Changing a minibinder against a bacterial histone family DNA-binding protein

The target is a histone family DNA-binding protein from bacteria.

Target sequence: MFTKAQFVDELKNALPDVLTTKVEAEKTFDAFCAILAKGIESDEGVRLPGVGSFSLKQRPAREGRNPQTGKAIKIPAKRAVKFATAKGLDEALNK

Starting binder sequence: SNESEGESEKERRRRERNRINFHLWLGMMAIAYFMVNKNVSESKKEKLRRWLERLLKEAEKVDPELAKDIREAIEALQ

In silico complex, binder last:
Amino acid sequence: MFTKAQFVDELKNALPDVLTTKVEAEKTFDAFCAILAKGIESDEGVRLPGVGSFSLKQRPAREGRNPQTGKAIKIPAKRAVKFATAKGLDEALNK
Amino acid sequence: SNESEGESEKERRRRERNRINFHLWLGMMAIAYFMVNKNVSESKKEKLRRWLERLLKEAEKVDPELAKDIREAIEALQ
Repeated sequence: MFTKAQFVDELKNALPDVLTTKVEAEKTFDAFCAILAKGIESDEGVRLPGVGSFSLKQRPAREGRNPQTGKAIKIPAKRAVKFATAKGLDEALNK
Repeated sequence: SNESEGESEKERRRRERNRINFHLWLGMMAIAYFMVNKNVSESKKEKLRRWLERLLKEAEKVDPELAKDIREAIEALQ
């Protein structure tokens, strides 16, 4: 699929006067990924115009069993990432 | 060599909207880089602003909601 290298090439091709070196384009991609992850982790969510929105969803705690000892264990609640596709992207995909 | 008029125009506008949207996303990546890199020159910020303004002009012809998103990106660059 689209690799980091391909994104870096697209960044450099689109913004040659802003991102004049491959290193700058690489740092740009890395900064975006880091900020996206931080925004999701903060539970504020992240909206990417034309793509969609990332947010957190709570998964409830549950009970399991230790397969080696057979003792009941509590599996703690987890948070999961949820993605909702932007309307414009949905329209482009289903034209 | 001949082509359909109305449907070809609709499809062309849709492809142009998608192209502009992809470029906005790339521009937002560059904004994120500027947010974490304290040493970015005012010259590079001005170049990105001008690039976004050109993209905005294209979007205004195609999709007003996309143009709104680009204006917000330009404001965030300040």

All structures and all shifts in binding described here are computed predictions, and none has been confirmed by measurement.

The first design makes four changes: Asn18Tyr, Leu26Ile, Tyr33Asn and Leu48Tyr. On the binder's first helix, Asn18 grazes target Ala92, Leu26 rests on target Glu10 and Leu11, and Tyr33 lies against target Leu19, Lys27 and Thr28. Leu48, on the binder's second helix, touches target Val18. Predicted binding under these changes is severely impaired. The complex cannot be modelled reliably, and no single change can be blamed. The starting binder remains the parent, the design on which further changes are made.

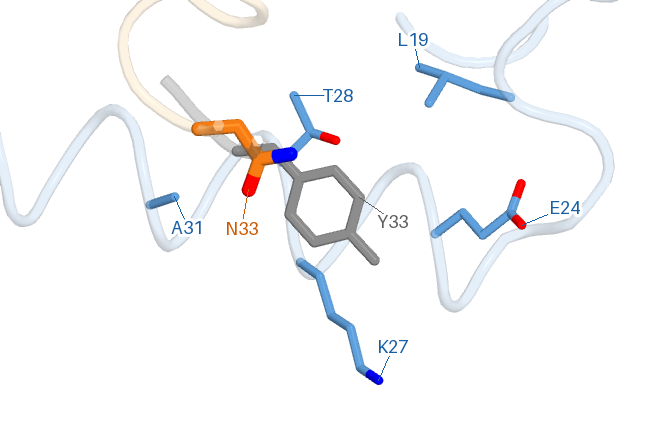
Tyr33Asn near target Leu19, Lys27 and Thr28, with the old side chain gray, the new one orange and target residues blue. Only one of the repeated predictions is pictured each time, with dashes for its possible hydrogen bonds; the text follows the consensus of the predictions, so the two can differ.

Next come Trp25Ala and Met29Phe, both on the first helix. Both original residues contact target Phe7 and Phe32, and Met29 also reaches target Leu11 and Phe29. When the pair is introduced, the predicted complex is weaker. No dependable binding arrangement emerges, leaving the cause open.

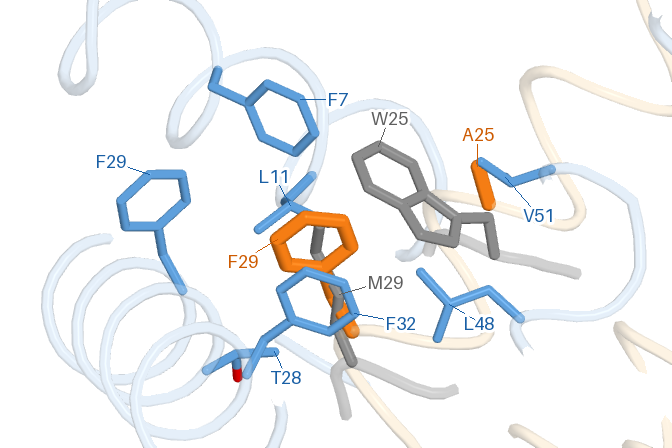
Trp25Ala and Met29Phe among target Phe7, Leu11, Phe29 and Phe32.

Asn21Ser shortens a first-helix residue that sits against target Gly50 and hydrogen-bonds to its backbone. For this binder, the computed association is on par with the parent, which is kept. Serine only brushes target Pro49 and Gly50, suggesting that the hydrogen bond contributes little.

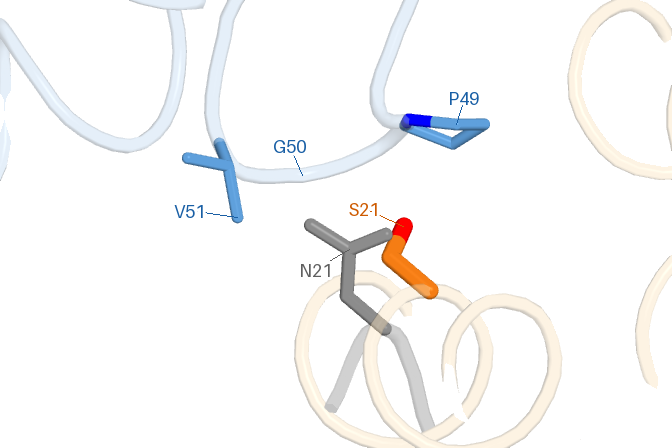
Asn21Ser beside target Pro49, Gly50 and Val51.

Asn21Lys and Leu26Arg replace the residue facing target Gly50 and the one resting on target Glu10 and Leu11. This variant is expected to bind more weakly than the parent. Its placement on the target is uncertain. Long, charged side chains may be costly to bury here, but the two effects cannot be separated.

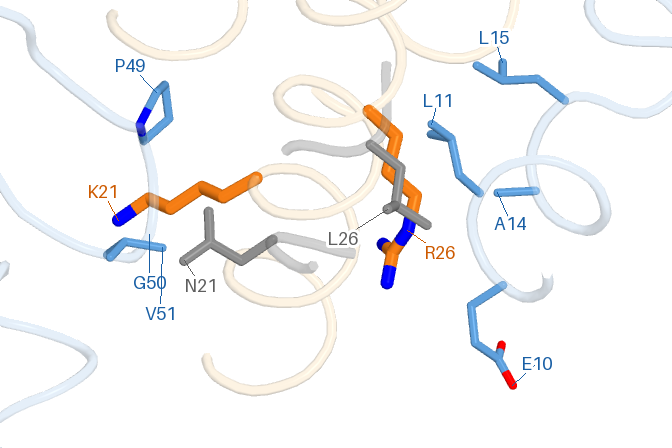
Asn21Lys and Leu26Arg with target Glu10, Leu11, Pro49 and Gly50.

Asn21Thr puts a small, branched side chain in place of the asparagine bonded to target Gly50. If this change is made, the binder is predicted to bind better, and it becomes the parent. Threonine stays against Gly50 without the hydrogen bond. Its methyl group, which serine lacks, may supply useful nonpolar contact with this target loop.

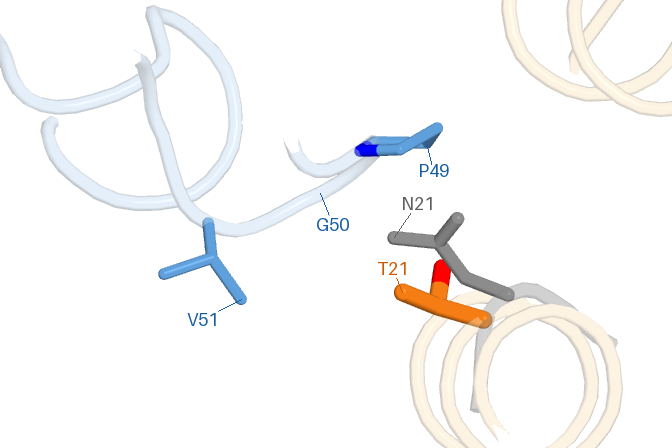
Asn21Thr next to target Pro49, Gly50 and Val51.

Thr21Leu then replaces that threonine, whose only steady partner is target Gly50. Modelled binding is improved, and leucine is carried forward. It reaches target Pro49 as well as Gly50, probably because a longer hydrocarbon side chain can cover the nonpolar proline ring.

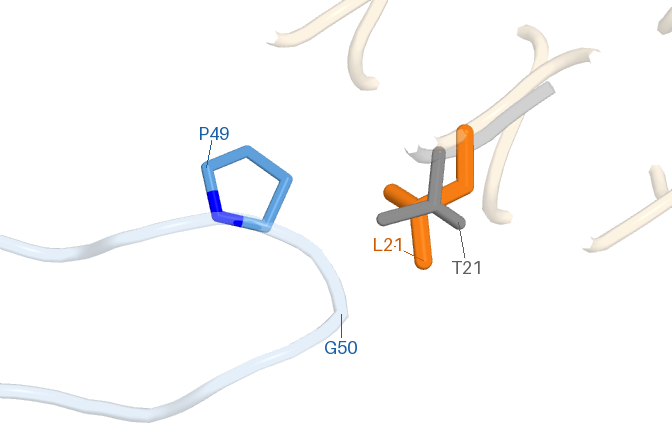
Thr21Leu beside target Pro49 and Gly50.

Asn18Phe places an aromatic ring at a first-helix position with no steady target contact. When it is introduced, the computed complex is weaker. The ring finds target Leu93, and contacts appear elsewhere, but binder Leu21 and Leu24 leave target Pro49, and binder Trp25 loses a hydrogen bond to that proline's backbone. Reaching Leu93 seems to disturb a more valuable fit at the loop.

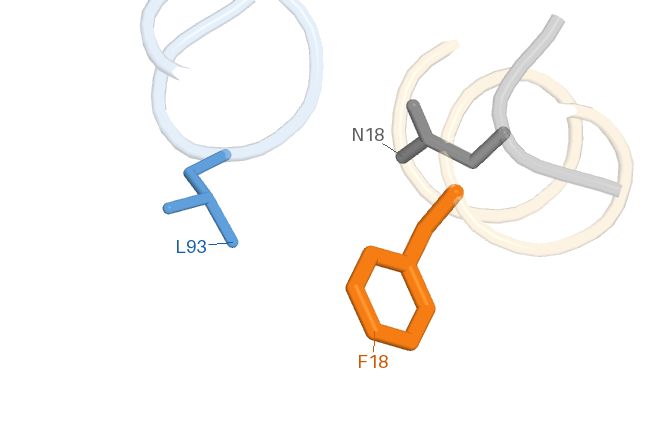
Asn18Phe with target Leu93.

The next design combines Trp25Leu, Ala30Val, Val36Ile and Trp51Tyr. In the parent, Trp25 contacts target Phe32, Leu48 and Val51 and bonds to the target Pro49 backbone. Ala30 grazes target Leu15 and Thr28, and Val36 touches target Ile35. On the second helix, Trp51 covers target Ala14 and Leu15 and bonds to the Ala14 backbone. For the binder carrying all four, predicted association is favored over the parent, and all are kept.

Val30 now sits firmly on target Leu15 and Thr28, Ile36 adds target Ala31, and binder Ala32 gains target Ile35. Tyr51 keeps the tryptophan's partners without the hydrogen bond, while Leu25 only skims target Pro49 and Val51. Closer packing on the target's helices may outweigh the losses, though no one change can take the credit.

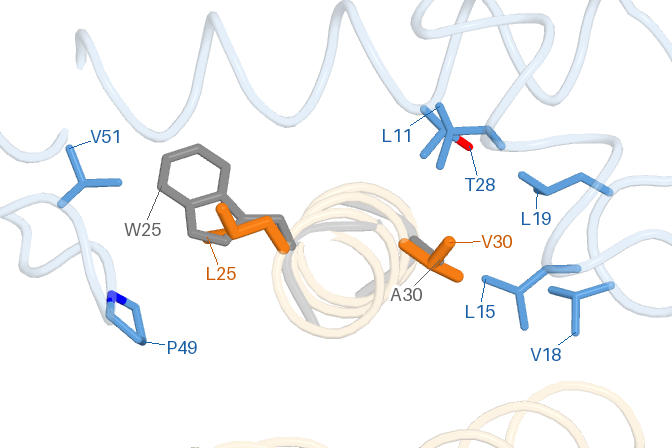
Trp25Leu and Ala30Val with target Leu15, Thr28, Pro49 and Val51.

Val30Ile adds one carbon to the side chain resting on target Leu15 and Thr28. The variant is expected to show far weaker binding than the parent. Isoleucine also reaches target Leu19, but binder Tyr33 loses that residue, and binder Leu26 and Met29 lose target Glu10 and Phe29, respectively. The space apparently accommodates alanine or valine, while isoleucine displaces its neighbors.

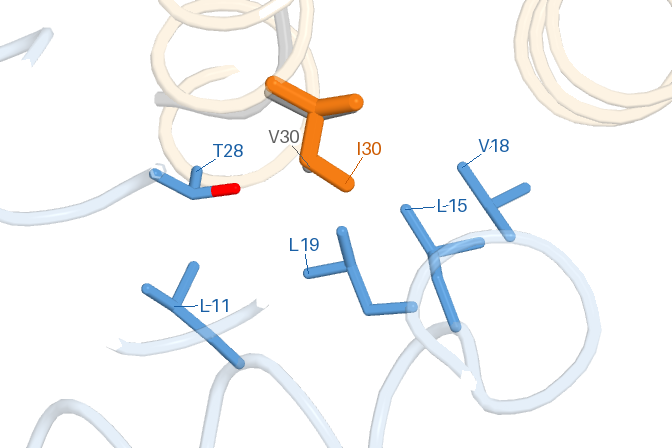
Val30Ile among target Leu15, Leu19 and Thr28.

Ile36Val restores the original residue late in the first helix, where isoleucine touches target Ala31 and Ile35. With this change, the binder is predicted to bind about equally well, and the parent stays. Valine keeps only Ile35, so the added Ala31 contact probably did little for the earlier four-change gain.

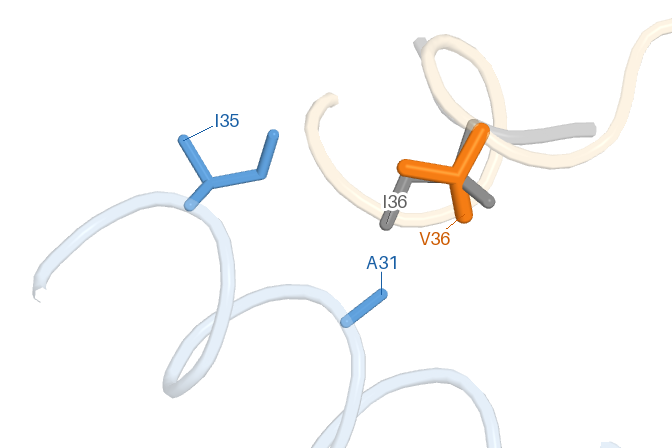
Ile36Val beside target Ala31 and Ile35.

Tyr33Thr removes the ring lying across target Leu19, Lys27 and Thr28. Computed binding under this change is impaired. Threonine retains only Thr28, and despite new contacts elsewhere, binder Leu21 and Leu24 slip off target Pro49. A short side chain seems unable to span the target helix and adjoining loop as tyrosine does.

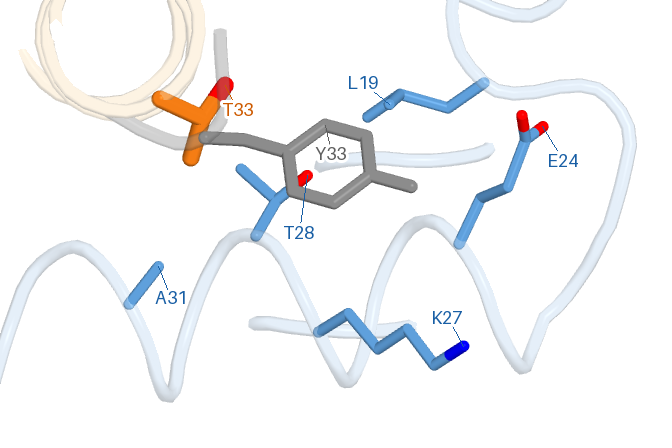
Tyr33Thr with target Leu19, Lys27 and Thr28.

Leu21Gln, Ile36Val, Lys38Pro and Lys68Arg are made together. Leu21 covers target Pro49 and Gly50, and Ile36 meets target Ala31 and Ile35. The two lysines, in a binder loop and the third helix, have no steady target partner. When these changes are introduced, the modelled complex is about as stable as before, and none is kept. Gln21 holds only Gly50 and Val36 makes marginal contact, while binder Leu25 gains target Phe32. Gains and losses may cancel, but leucine at binder position 21 does not appear indispensable.

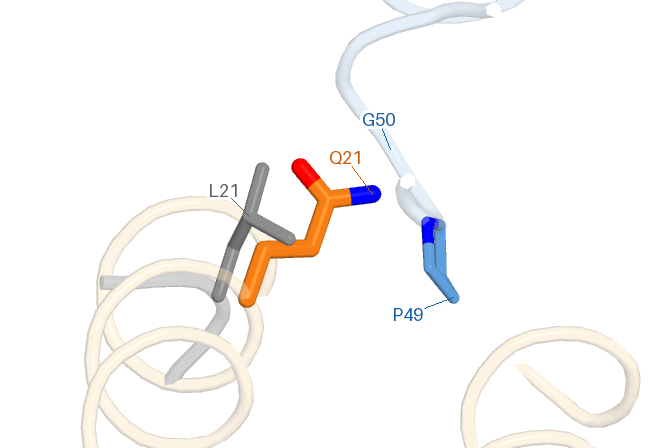
Leu21Gln next to target Pro49 and Gly50.

Ala32Ile and Asp69Arg follow as a pair. Binder Ala32, on the first helix, sits against target Ala31, Phe32 and Ile35. Binder Asp69, on the third, forms a salt bridge with target Arg47 and touches target Pro49. For the binder carrying both, predicted association is strongly disfavored relative to the parent. Ile32 keeps only Ile35, and Arg69 loses the salt bridge and merely grazes target Pro49 and Gly50. Added bulk may wedge the helices apart, and the reversed charge may repel Arg47, but either change could account for the loss.

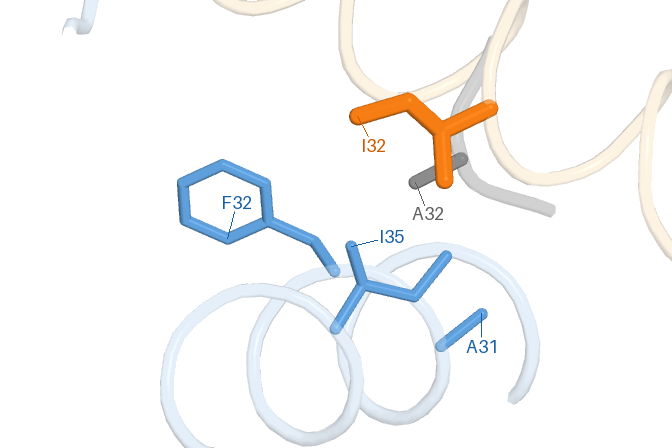
Ala32Ile beside target Ala31, Phe32 and Ile35.

Lys47Arg keeps the positive charge on a residue of the binder's second helix that leans on target Asp17. The variant is expected to show binding on par with the parent, so lysine stays. Arginine adds a hydrogen bond to the Asp17 backbone, perhaps worth little because water competes for the same groups.

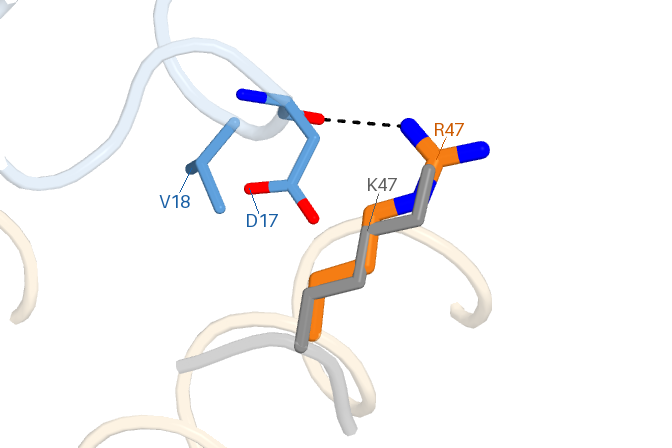
Lys47Arg with target Asp17 and Val18.

Leu48Phe and Val62Ile both fall on the binder's second helix. In the parent, Leu48 touches target Leu15, while Val62 has no lasting contact with the target. If both changes are made, the binder is predicted to bind better, and it becomes the parent. Phe48 covers target Val18 as well as Leu15. Elsewhere, binder Leu25 gains target Phe32 and binder Val30 loses target Thr28. The broader ring plausibly buries more of this nonpolar target loop, although Ile62, still without a target partner, could contribute through the binder's own fold.

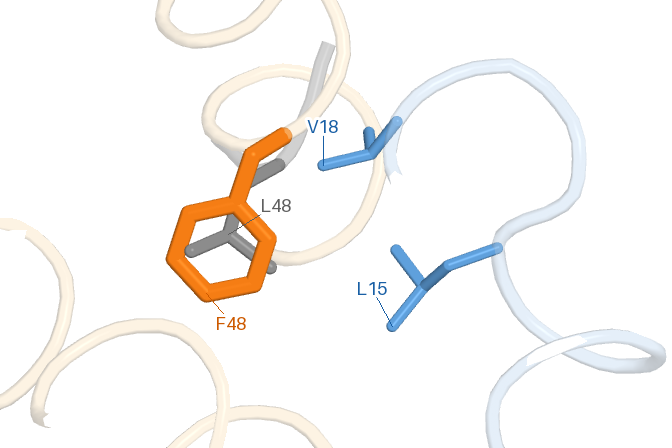
Leu48Phe next to target Leu15 and Val18.

Arg17Asn removes a positive charge from a first-helix position that does not consistently touch the target. Computed binding under this change is about preserved, and the parent is kept. Asparagine finds no steady partner either, which probably explains why the exchange matters so little.

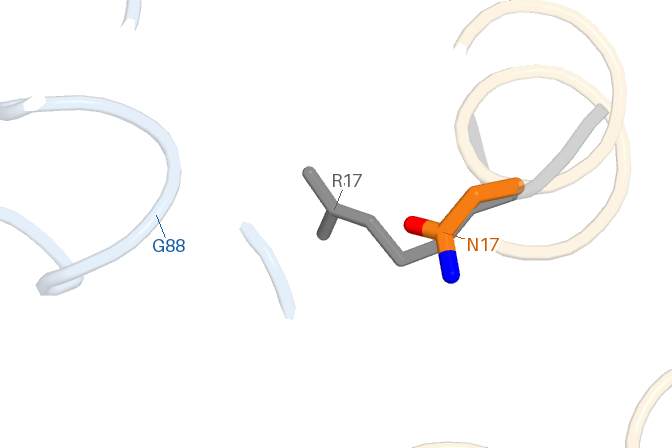
Arg17Asn with target Gly88.

Met28Asp and Tyr33Thr replace two first-helix residues, the methionine resting on target Pro49 and the tyrosine spanning target Leu19, Lys27 and Thr28. When they are introduced, the predicted complex is far weaker. Asp28 only skims target Phe32, Leu48 and Pro49, and Thr33 meets just target Thr28 and Ala31. Binder Glu72 gains a salt bridge with target Arg47, but binder Leu21 and Leu25 lose target Pro49 and Phe32, respectively. Tyr33Thr alone weakened predicted binding in an earlier parent, and placing a negative charge against nonpolar residues probably adds to the cost.

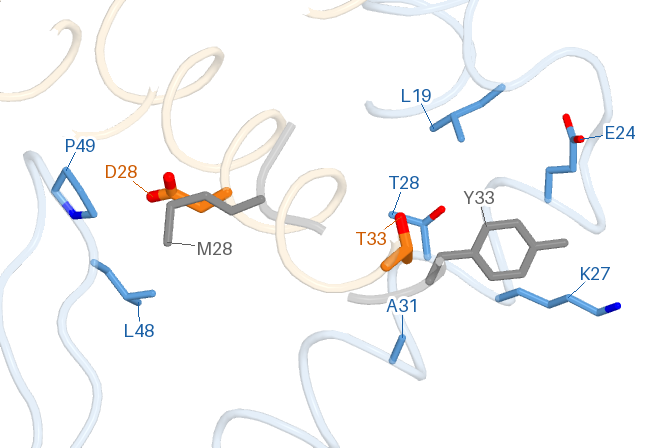
Met28Asp and Tyr33Thr with target Leu19, Thr28, Ala31, Leu48 and Pro49.

The best design overall is the one completed by Leu48Phe and Val62Ile, which also carries Asn21Leu, Trp25Leu, Ala30Val, Val36Ile and Trp51Tyr. It is predicted to bind far better than the starting binder, and its interface is modelled with confidence.

Final binder sequence: SNESEGESEKERRRRERNRILFHLLLGMMVIAYFMINKNVSESKKEKFRRYLERLLKEAEKIDPELAKDIREAIEALQ

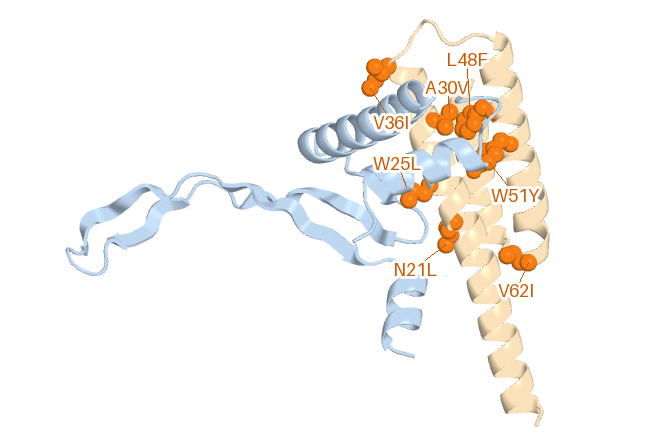
The whole final complex, with the target pale blue, the binder pale orange and the side chains that differ from the start as orange spheres.

Against this target, the predictions favor a largely nonpolar first helix with closely fitted side chains. Binder Leu21, Leu24 and Met28 cover the target loop around Pro49, while binder Leu25, Leu26 and Met29 meet the patch formed by target Phe7, Leu11, Phe29 and Phe32. Binder position 33 favors tyrosine over a short polar residue, position 30 has room for valine, position 32 is safest as alanine, and position 36 accepts valine or isoleucine. On the second helix, aromatic rings at binder positions 48 and 51 suit target Ala14, Leu15 and Val18. The best design also keeps salt bridges from binder Lys44 to target Glu24 and from binder Asp69 to target Arg47, though neither is tested alone.

The predictions disfavor isoleucine at binder position 30 and an aromatic ring at 18, where new contacts come at the expense of existing ones. Less certainly, since these changes come only in combination, they argue against charges at binder positions 21, 26 and 28, extra bulk at 32, a positive charge at 69, and alanine at 25 paired with phenylalanine at 29. Overall, they favor well-sized nonpolar packing more than any single hydrogen bond to the target's backbone.